Interviewer: Which surface does this nanobody cover on its target, a dioxygenase ferredoxin protein from Nitrososphaerota?

The target sequence is MVAWSRVCMVDDVPEGGVAGFGDLLVSRIGGEVRVTARKCTHADADLSCGFAGPDGVRCPLHLSVFDTRDGRPLNPPATEPLRTYNVKIDGGGVYVEQ

The starting nanobody is QVQLQESGGGLVQAGGSLRLSCAASGSFSIILLMGWYRQAPGKEREFVAAISVGGDIDYADSVKGRFTISRDNAKNTVYLQMNSLKPEDTAVYYCAVSFLGYGSAAYWGQGTQVTVSS

Predicted structure:
Amino acid sequence: MVAWSRVCMVDDVPEGGVAGFGDLLVSRIGGEVRVTARKCTHADADLSCGFAGPDGVRCPLHLSVFDTRDGRPLNPPATEPLRTYNVKIDGGGVYVEQ
Amino acid sequence: QVQLQESGGGLVQAGGSLRLSCAASGSFSIILLMGWYRQAPGKEREFVAAISVGGDIDYADSVKGRFTISRDNAKNTVYLQMNSLKPEDTAVYYCAVSFLGYGSAAYWGQGTQVTVSS
């Protein structure tokens, strides 16, 4: 059974930026809303404290960049992807499939 | 409250050097990440350099070997030494700072213009 859980409103996330909600990271890059795990896969740093850019989110601890579309790290030291979530936008709300 | 004060921009001939500074002041927790982005007219903002609280450093490929980032934690200040400047380095340079905290967005400076003439 598929269930959709509301994470936030789109407007809770700065354009070109990221924000954390519980264990989730919501990104709003290039007009696309994506949801991934919030913790960096290298050392569990909080990616909501990172820098967002066109290529993804830069981890604040050891500087791996993660592509928010598929969660893959673009550079070491991270080697494992972030968990990604299916997203829908409904009435300005951001939902993830659990 | 956080204020970011950027300085050091200006006009320079190709091959020249500039040093940018960005000082954070106000009331804040631990500064995790400090860095520099730039934006030329008609282009997306692009990464230049970043330095973590632990001293890890990364550079965009286009500036490696020419630019050096550093931070002075006692002054809450990040620096960008820009050597061997090229016309393609012309942009508004923005300081970025992030802090330890729940869901915090990075703070951005107002930007400082760097113009490199041929």

Designer: It covers a patch of strands, loops and a little helix, including the target's C49, F51, R58, P60 and L63. Numbering is sequential along each chain and follows no antibody scheme. All structures and binding outcomes here are computed, and it would take experiments to confirm them.

Interviewer: What does L32->I + D56->E do in the binder?

Designer: The pair is predicted to be harmless, so the starting design remains the incumbent, the best so far. In CDR1, I32 keeps target P60 but loses C49. In CDR2, the longer E56 reaches target H62 as well as L63. Loss and gain may cancel.

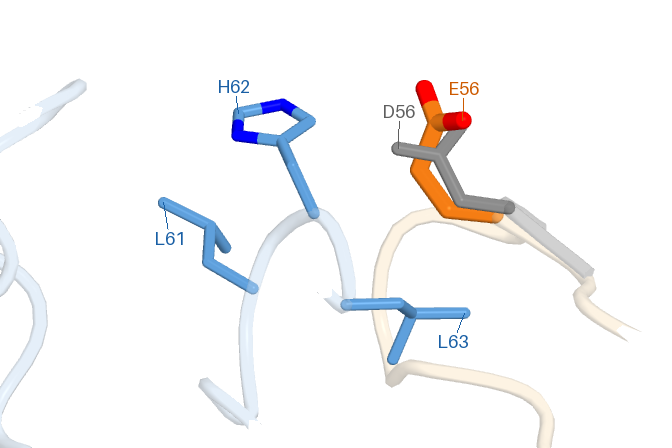
D56->E beside target L61, H62 and L63, with the old side chain gray, the new one orange and the target blue. Each close-up shows one of several predicted models, with close polar atoms joined by dashes; the discussion ignores those that don't recur across predictions.

Interviewer: And G35->R?

Designer: It is predicted to be very harmful. This CDR1 glycine grazes target F51, and with arginine the binder cannot be placed reliably. There is probably no room for a long, charged side chain beside that ring.

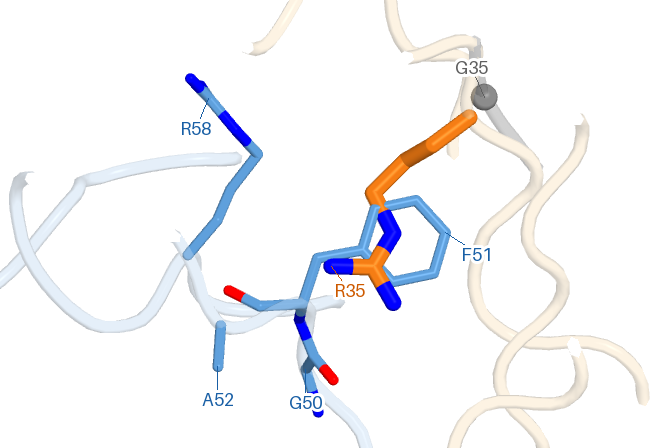
G35->R laid onto the earlier pose, with target G50, F51, A52 and R58.

Interviewer: How about Y102->R, in CDR3?

Designer: Predicted stability is essentially unchanged. A glancing contact with target R38 gives way to one with D46. Arginine complements that aspartate's charge, but apparently meets it too loosely to matter.

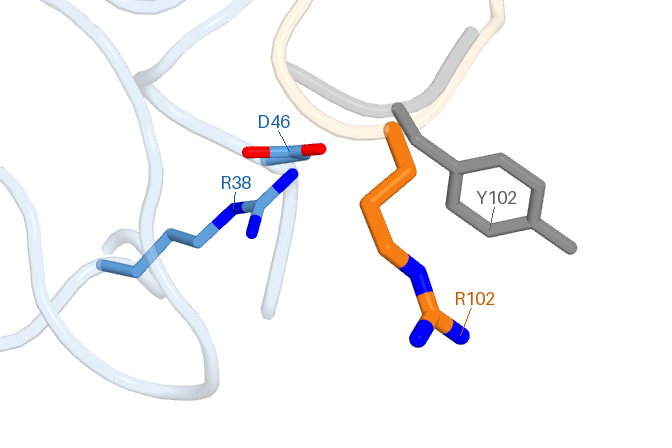
Y102->R with target R38 and D46.

Interviewer: What comes of S52->L?

Designer: That swap is predicted to destabilize the complex. The CDR2 serine hydrogen-bonds to the backbone of target L61. Leucine lies against L61, H62 and L63 but has no hydroxyl, and binder L32 and D56 lose their contacts with target C49 and L63, respectively. New contacts here and elsewhere seem not to repay those losses.

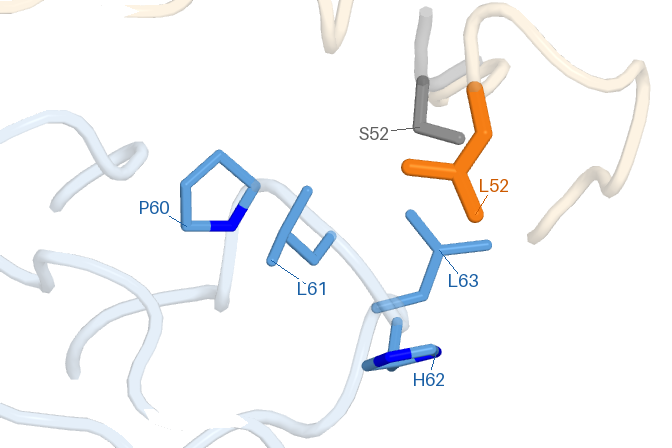
S52->L with target P60, L61, H62 and L63.

Interviewer: And S98->M + G103->S?

Designer: Together they are predicted to be severely harmful. In the incumbent's CDR3, S98 hydrogen-bonds to the backbone of target C49, while G103 skims target G20, R38, D46 and S48. The new design has no dependable pose, and alone it cannot tell us which swap is responsible.

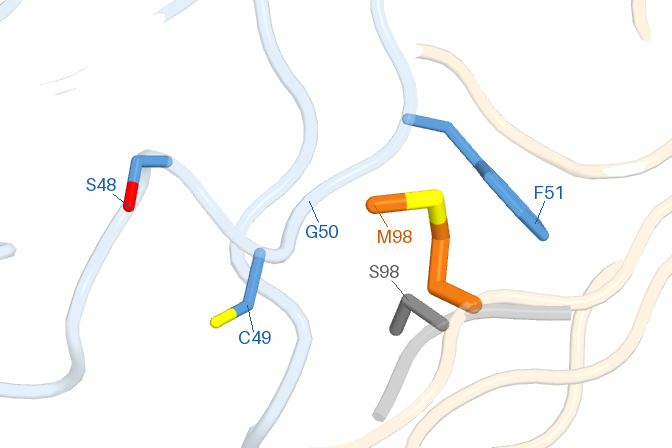
S98->M with target S48, C49, G50 and F51.

Interviewer: What about S104->Y?

Designer: Tyrosine is predicted to be harmless, without improving on the incumbent. This CDR3 serine brushes target S48 and C49, and the ring adds only a light touch on V18. A loosely engaged position can presumably absorb the bulk.

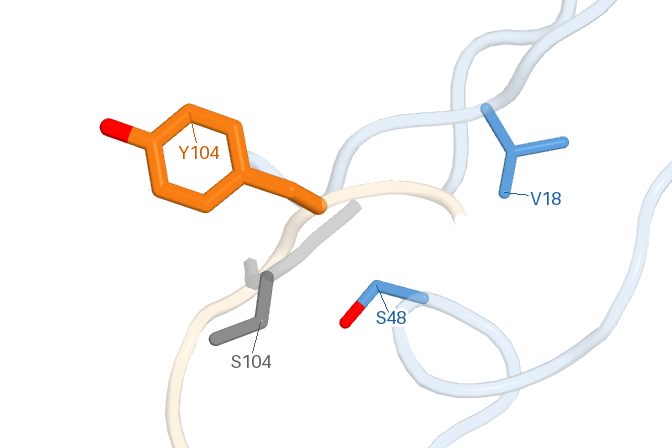
S104->Y with target V18 and S48.

Interviewer: And G103->S by itself?

Designer: The prediction is neutral, and the incumbent stays. Faint contacts give way to a backbone hydrogen bond with target G20, and binder A105 forms another with target V18. Why these bring no gain is unclear. The result does implicate S98->M in the earlier pair, plausibly because methionine adds bulk and cannot make serine's hydrogen bond.

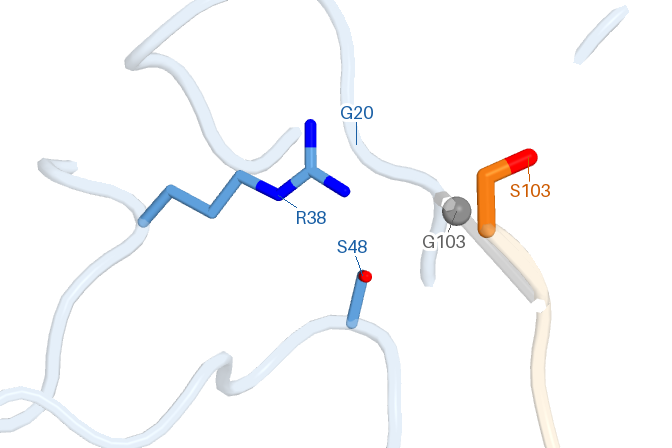
G103->S with target G20, R38 and S48.

Interviewer: How does A50->F + Y102->N fare?

Designer: This design is predicted to stabilize the complex and becomes the incumbent. In CDR2, alanine hardly reaches target R58 and L63, whereas phenylalanine rests against F51 and R58, both good partners for an aromatic ring. In CDR3, N102 replaces tyrosine's faint contact with target R38 by nestling against G20 and hydrogen-bonding to its backbone and to S48.

The pose shifts too. Binder Y37 takes over from E44 against target P54, and binder S52 loses its hydrogen bond. Either swap, or both, could supply the benefit.

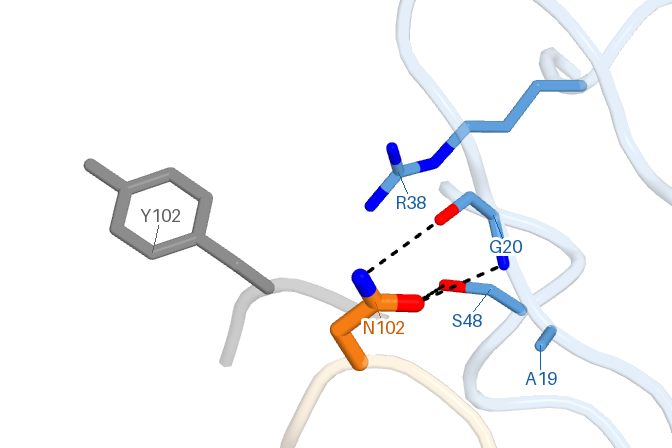
Y102->N with target A19, G20, R38 and S48.

Interviewer: From there, what does F50->I + I57->L do?

Designer: It is predicted to be harmful. I50 still meets target F51 and R58 and adds L63, which binder position 57 only grazes before and after. However, binder L33 loses target R58, binder Y37 loses P54, and binder D58 loses L63. A branched side chain may support the surrounding packing less well than a flat ring, though the swaps are not separated.

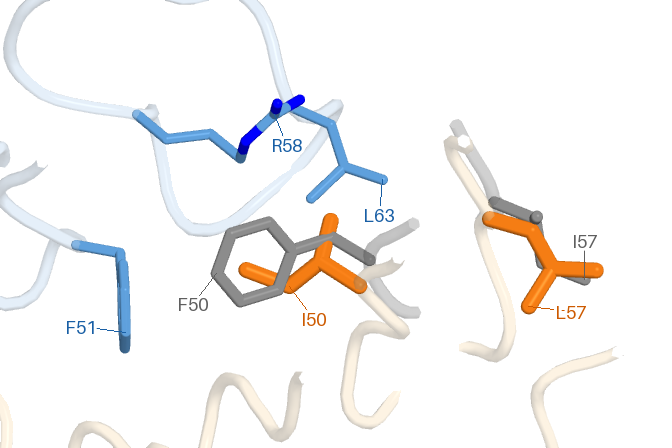
F50->I + I57->L with target F51, R58 and L63.

Interviewer: And I57->F?

Designer: That one is predicted to be harmless and is not kept. Like isoleucine, the ring scarcely reaches target L63, although neighboring binder D56 loses its contact there. This CDR2 side chain appears peripheral.

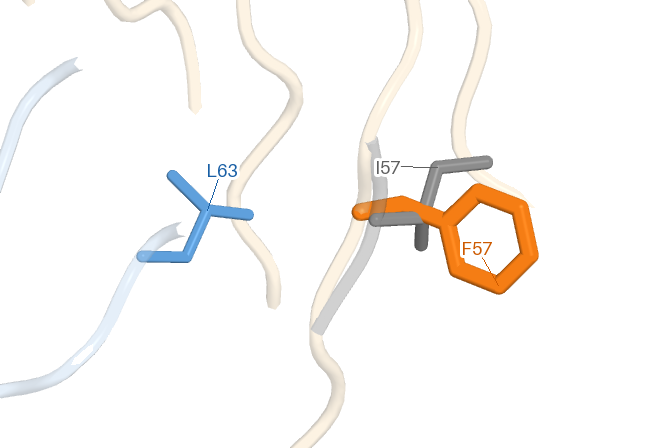
I57->F with target L63.

Interviewer: What happens with A105->G?

Designer: The swap is predicted to be helpful, giving a new incumbent. Alanine in CDR3 sits against target P14, while glycine only brushes G17, and binder L33 regains a contact with target F51 lost in the earlier shift. Glycine's small size and backbone freedom may let the binder settle better on the central patch.

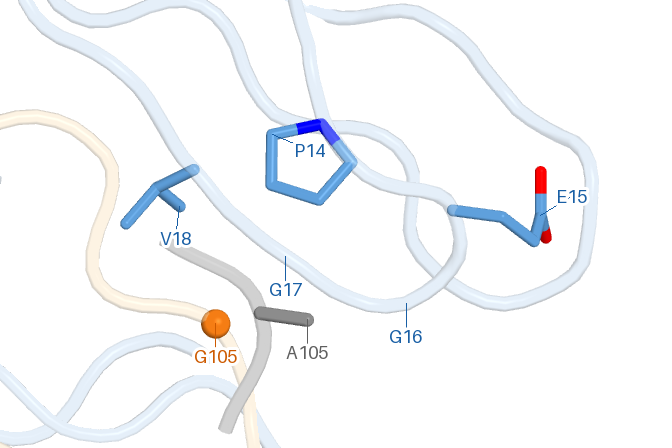
A105->G with target P14, E15, G16, G17 and V18.

Interviewer: And G103->N?

Designer: No real change is predicted, so glycine stays. It lightly touches target P14, V18, A19 and S48, whereas asparagine leans firmly on A19. Meanwhile binder L33 loses target F51 and binder N102 loses its packing against G20, which may offset the gain.

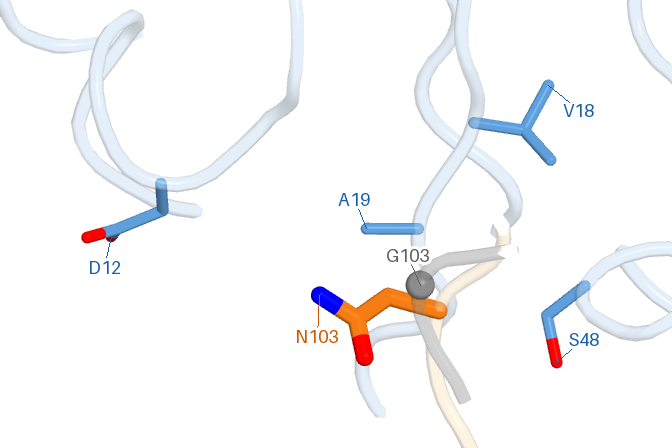
G103->N with target D12, V18, A19 and S48.

Interviewer: What about L33->W?

Designer: Tryptophan is predicted to destabilize the complex greatly. This CDR1 leucine fits among target G50, F51, R58 and P60, and its replacement leaves no trustworthy pose. Both side chains are hydrophobic, so size and shape are the likely trouble.

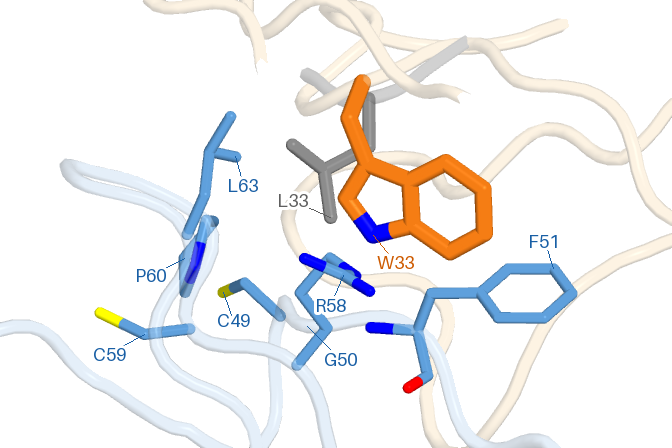
L33->W laid onto the earlier pose, with target C49, G50, F51, R58, C59, P60 and L63.

Interviewer: How does S104->Y + G105->A turn out?

Designer: The combination is predicted to be harmful. In the incumbent, S104 shares a backbone hydrogen bond with target S48 and lies against C49; tyrosine trades these for P14. Position 105 moves from grazing target G17 to grazing V18, S48, C49 and G50, and binder L33 loses target F51. Undoing the helpful glycine may account for the decline, so tyrosine, harmless earlier, cannot be singled out.

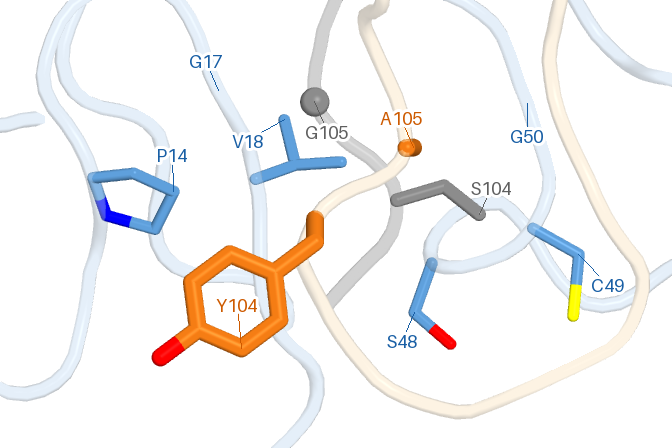
S104->Y + G105->A with target P14, G17, V18, S48, C49 and G50.

Interviewer: And F50->A + S104->R?

Designer: This pair is predicted to be harmless, leaving the incumbent in place. Alanine gives up the ring's close fit with target F51 and R58, and binder Y37 loses target P54 and D55. But R104 keeps the backbone bond to target S48 and adds a hydrogen bond to the backbone of D12, while binder S52 recovers its bond to target L61. Either these gains compensate, or the ring contributes less than its contacts suggest.

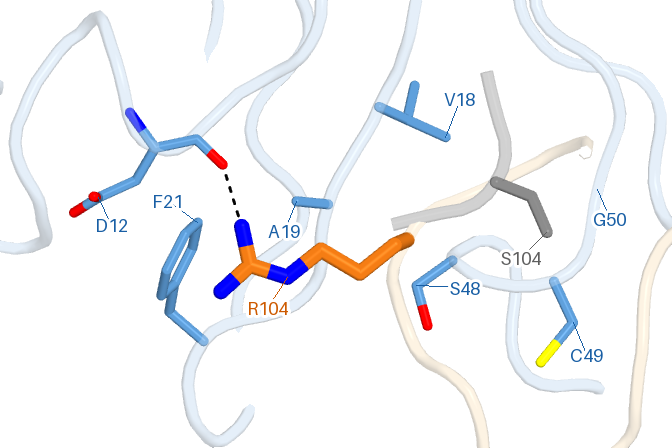
S104->R with target D12, V18, A19, F21, S48, C49 and G50.

Interviewer: What does D58->I do?

Designer: It is predicted to be highly harmful. The CDR2 aspartate forms a salt bridge with target R58, hydrogen-bonds to N75 and contacts L63. With isoleucine, no convincing pose emerges. A hydrocarbon can replace neither polar interaction, which likely explains the loss.

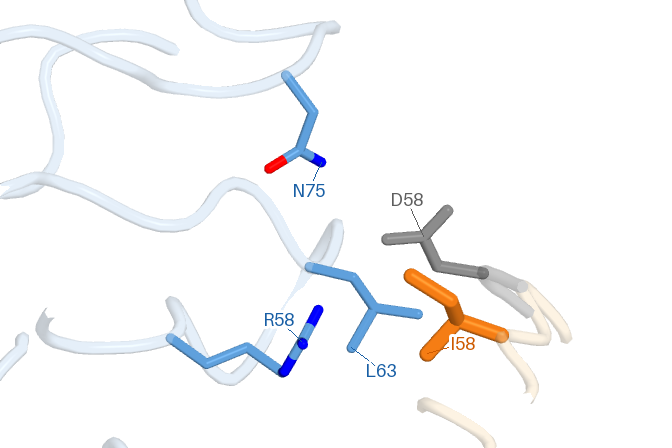
D58->I with target R58, L63 and N75.

Interviewer: And S52->E?

Designer: A large destabilization is predicted. In this incumbent, serine only skims target P60, L61 and L63. Glutamate presses on L63 and the pose shifts. Binder L32 slides from target P60 to L61, and binder Y37 loses target P54 and its hydrogen bond to D55. Since leucine also hurts here, the position probably needs something small.

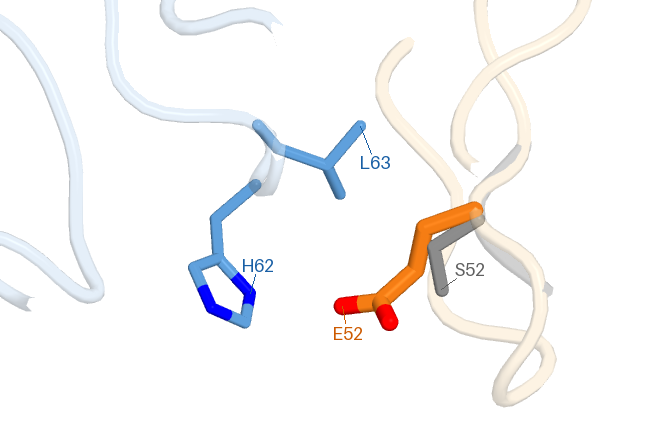
S52->E with target H62 and L63, the old binder laid onto the new pose.

Interviewer: How about G103->D?

Designer: Aspartate is predicted to destabilize the complex sharply. Glycine's light contacts vanish with nothing lasting in their place, binder N102 loses its hold on target G20, and binder S104 loses its bond to target S48. Serine and the similarly sized asparagine are tolerated here, so the negative charge is the likelier cause.

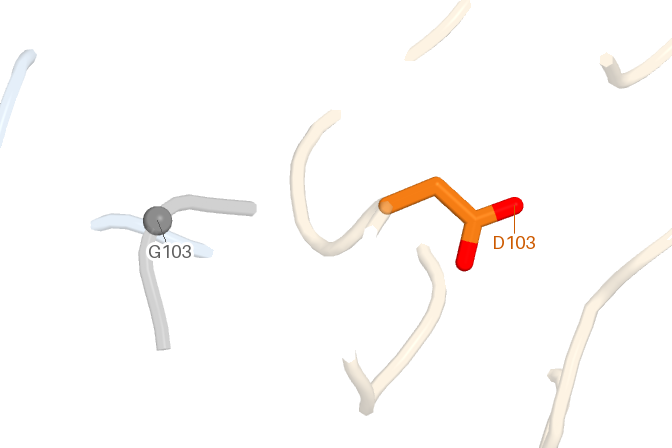
G103->D, the old binder laid onto the new pose, with no target residue near enough to draw.

Interviewer: And D58->W + N102->Y?

Designer: They are predicted to be very harmful together. The swaps remove the side chains that pair with target R58 and the backbone of G20, and the binder has no reliable placement. Their shares are unknown, but the starting design accommodates Y102, and D58->I suggests that losing the aspartate could be enough.

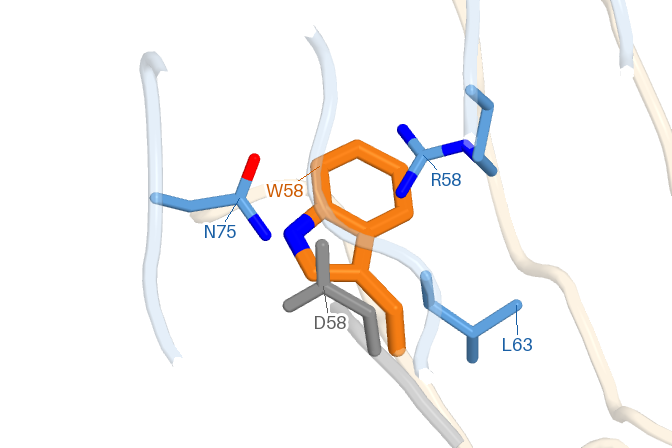
D58->W with target R58, L63 and N75.

Interviewer: Which design is best overall?

Designer: The one carrying A50->F + Y102->N + A105->G. It is predicted to form a far more stable complex than the start, and its interface is modelled with confidence.

Its sequence is QVQLQESGGGLVQAGGSLRLSCAASGSFSIILLMGWYRQAPGKEREFVAFISVGGDIDYADSVKGRFTISRDNAKNTVYLQMNSLKPEDTAVYYCAVSFLGNGSGAYWGQGTQVTVSS

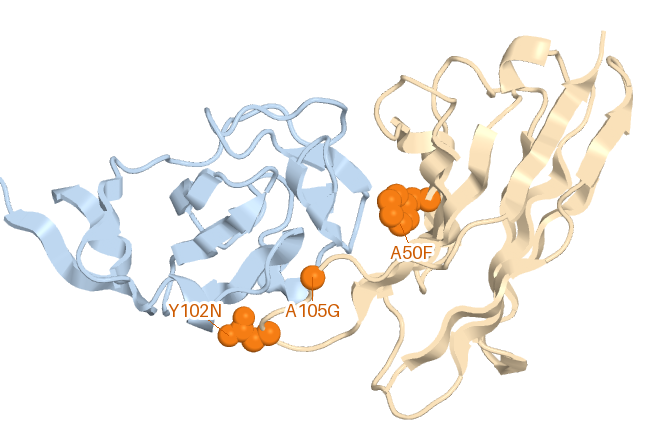
The whole final complex, with the target pale blue, the binder pale orange and the side chains that differ from the start as orange spheres.

Interviewer: So what does this target want from a binder?

Designer: The predictions favor a hydrophobic cover for target F51, P54 and P60, built from binder L32, L33 and A96 with framework Y37 and W108. Y37 also hydrogen-bonds to target D55. For target R58, they favor an aspartate at binder 58, with binder F47 and F50 alongside, although alanine serves at 50 when paired with R104.

In CDR3 they favor compact polar residues that bond to the target's backbone: binder S98 to C49, N102 to G20, and S104, through its own backbone, to S48. Glycine is preferred to alanine at binder 105.

They disfavor arginine at binder 35, tryptophan at 33, larger side chains at 52, negative charge at 103, hydrophobic replacements at 58, and probably methionine at 98. An added contact is worth little in these models if it disturbs the ones already in place.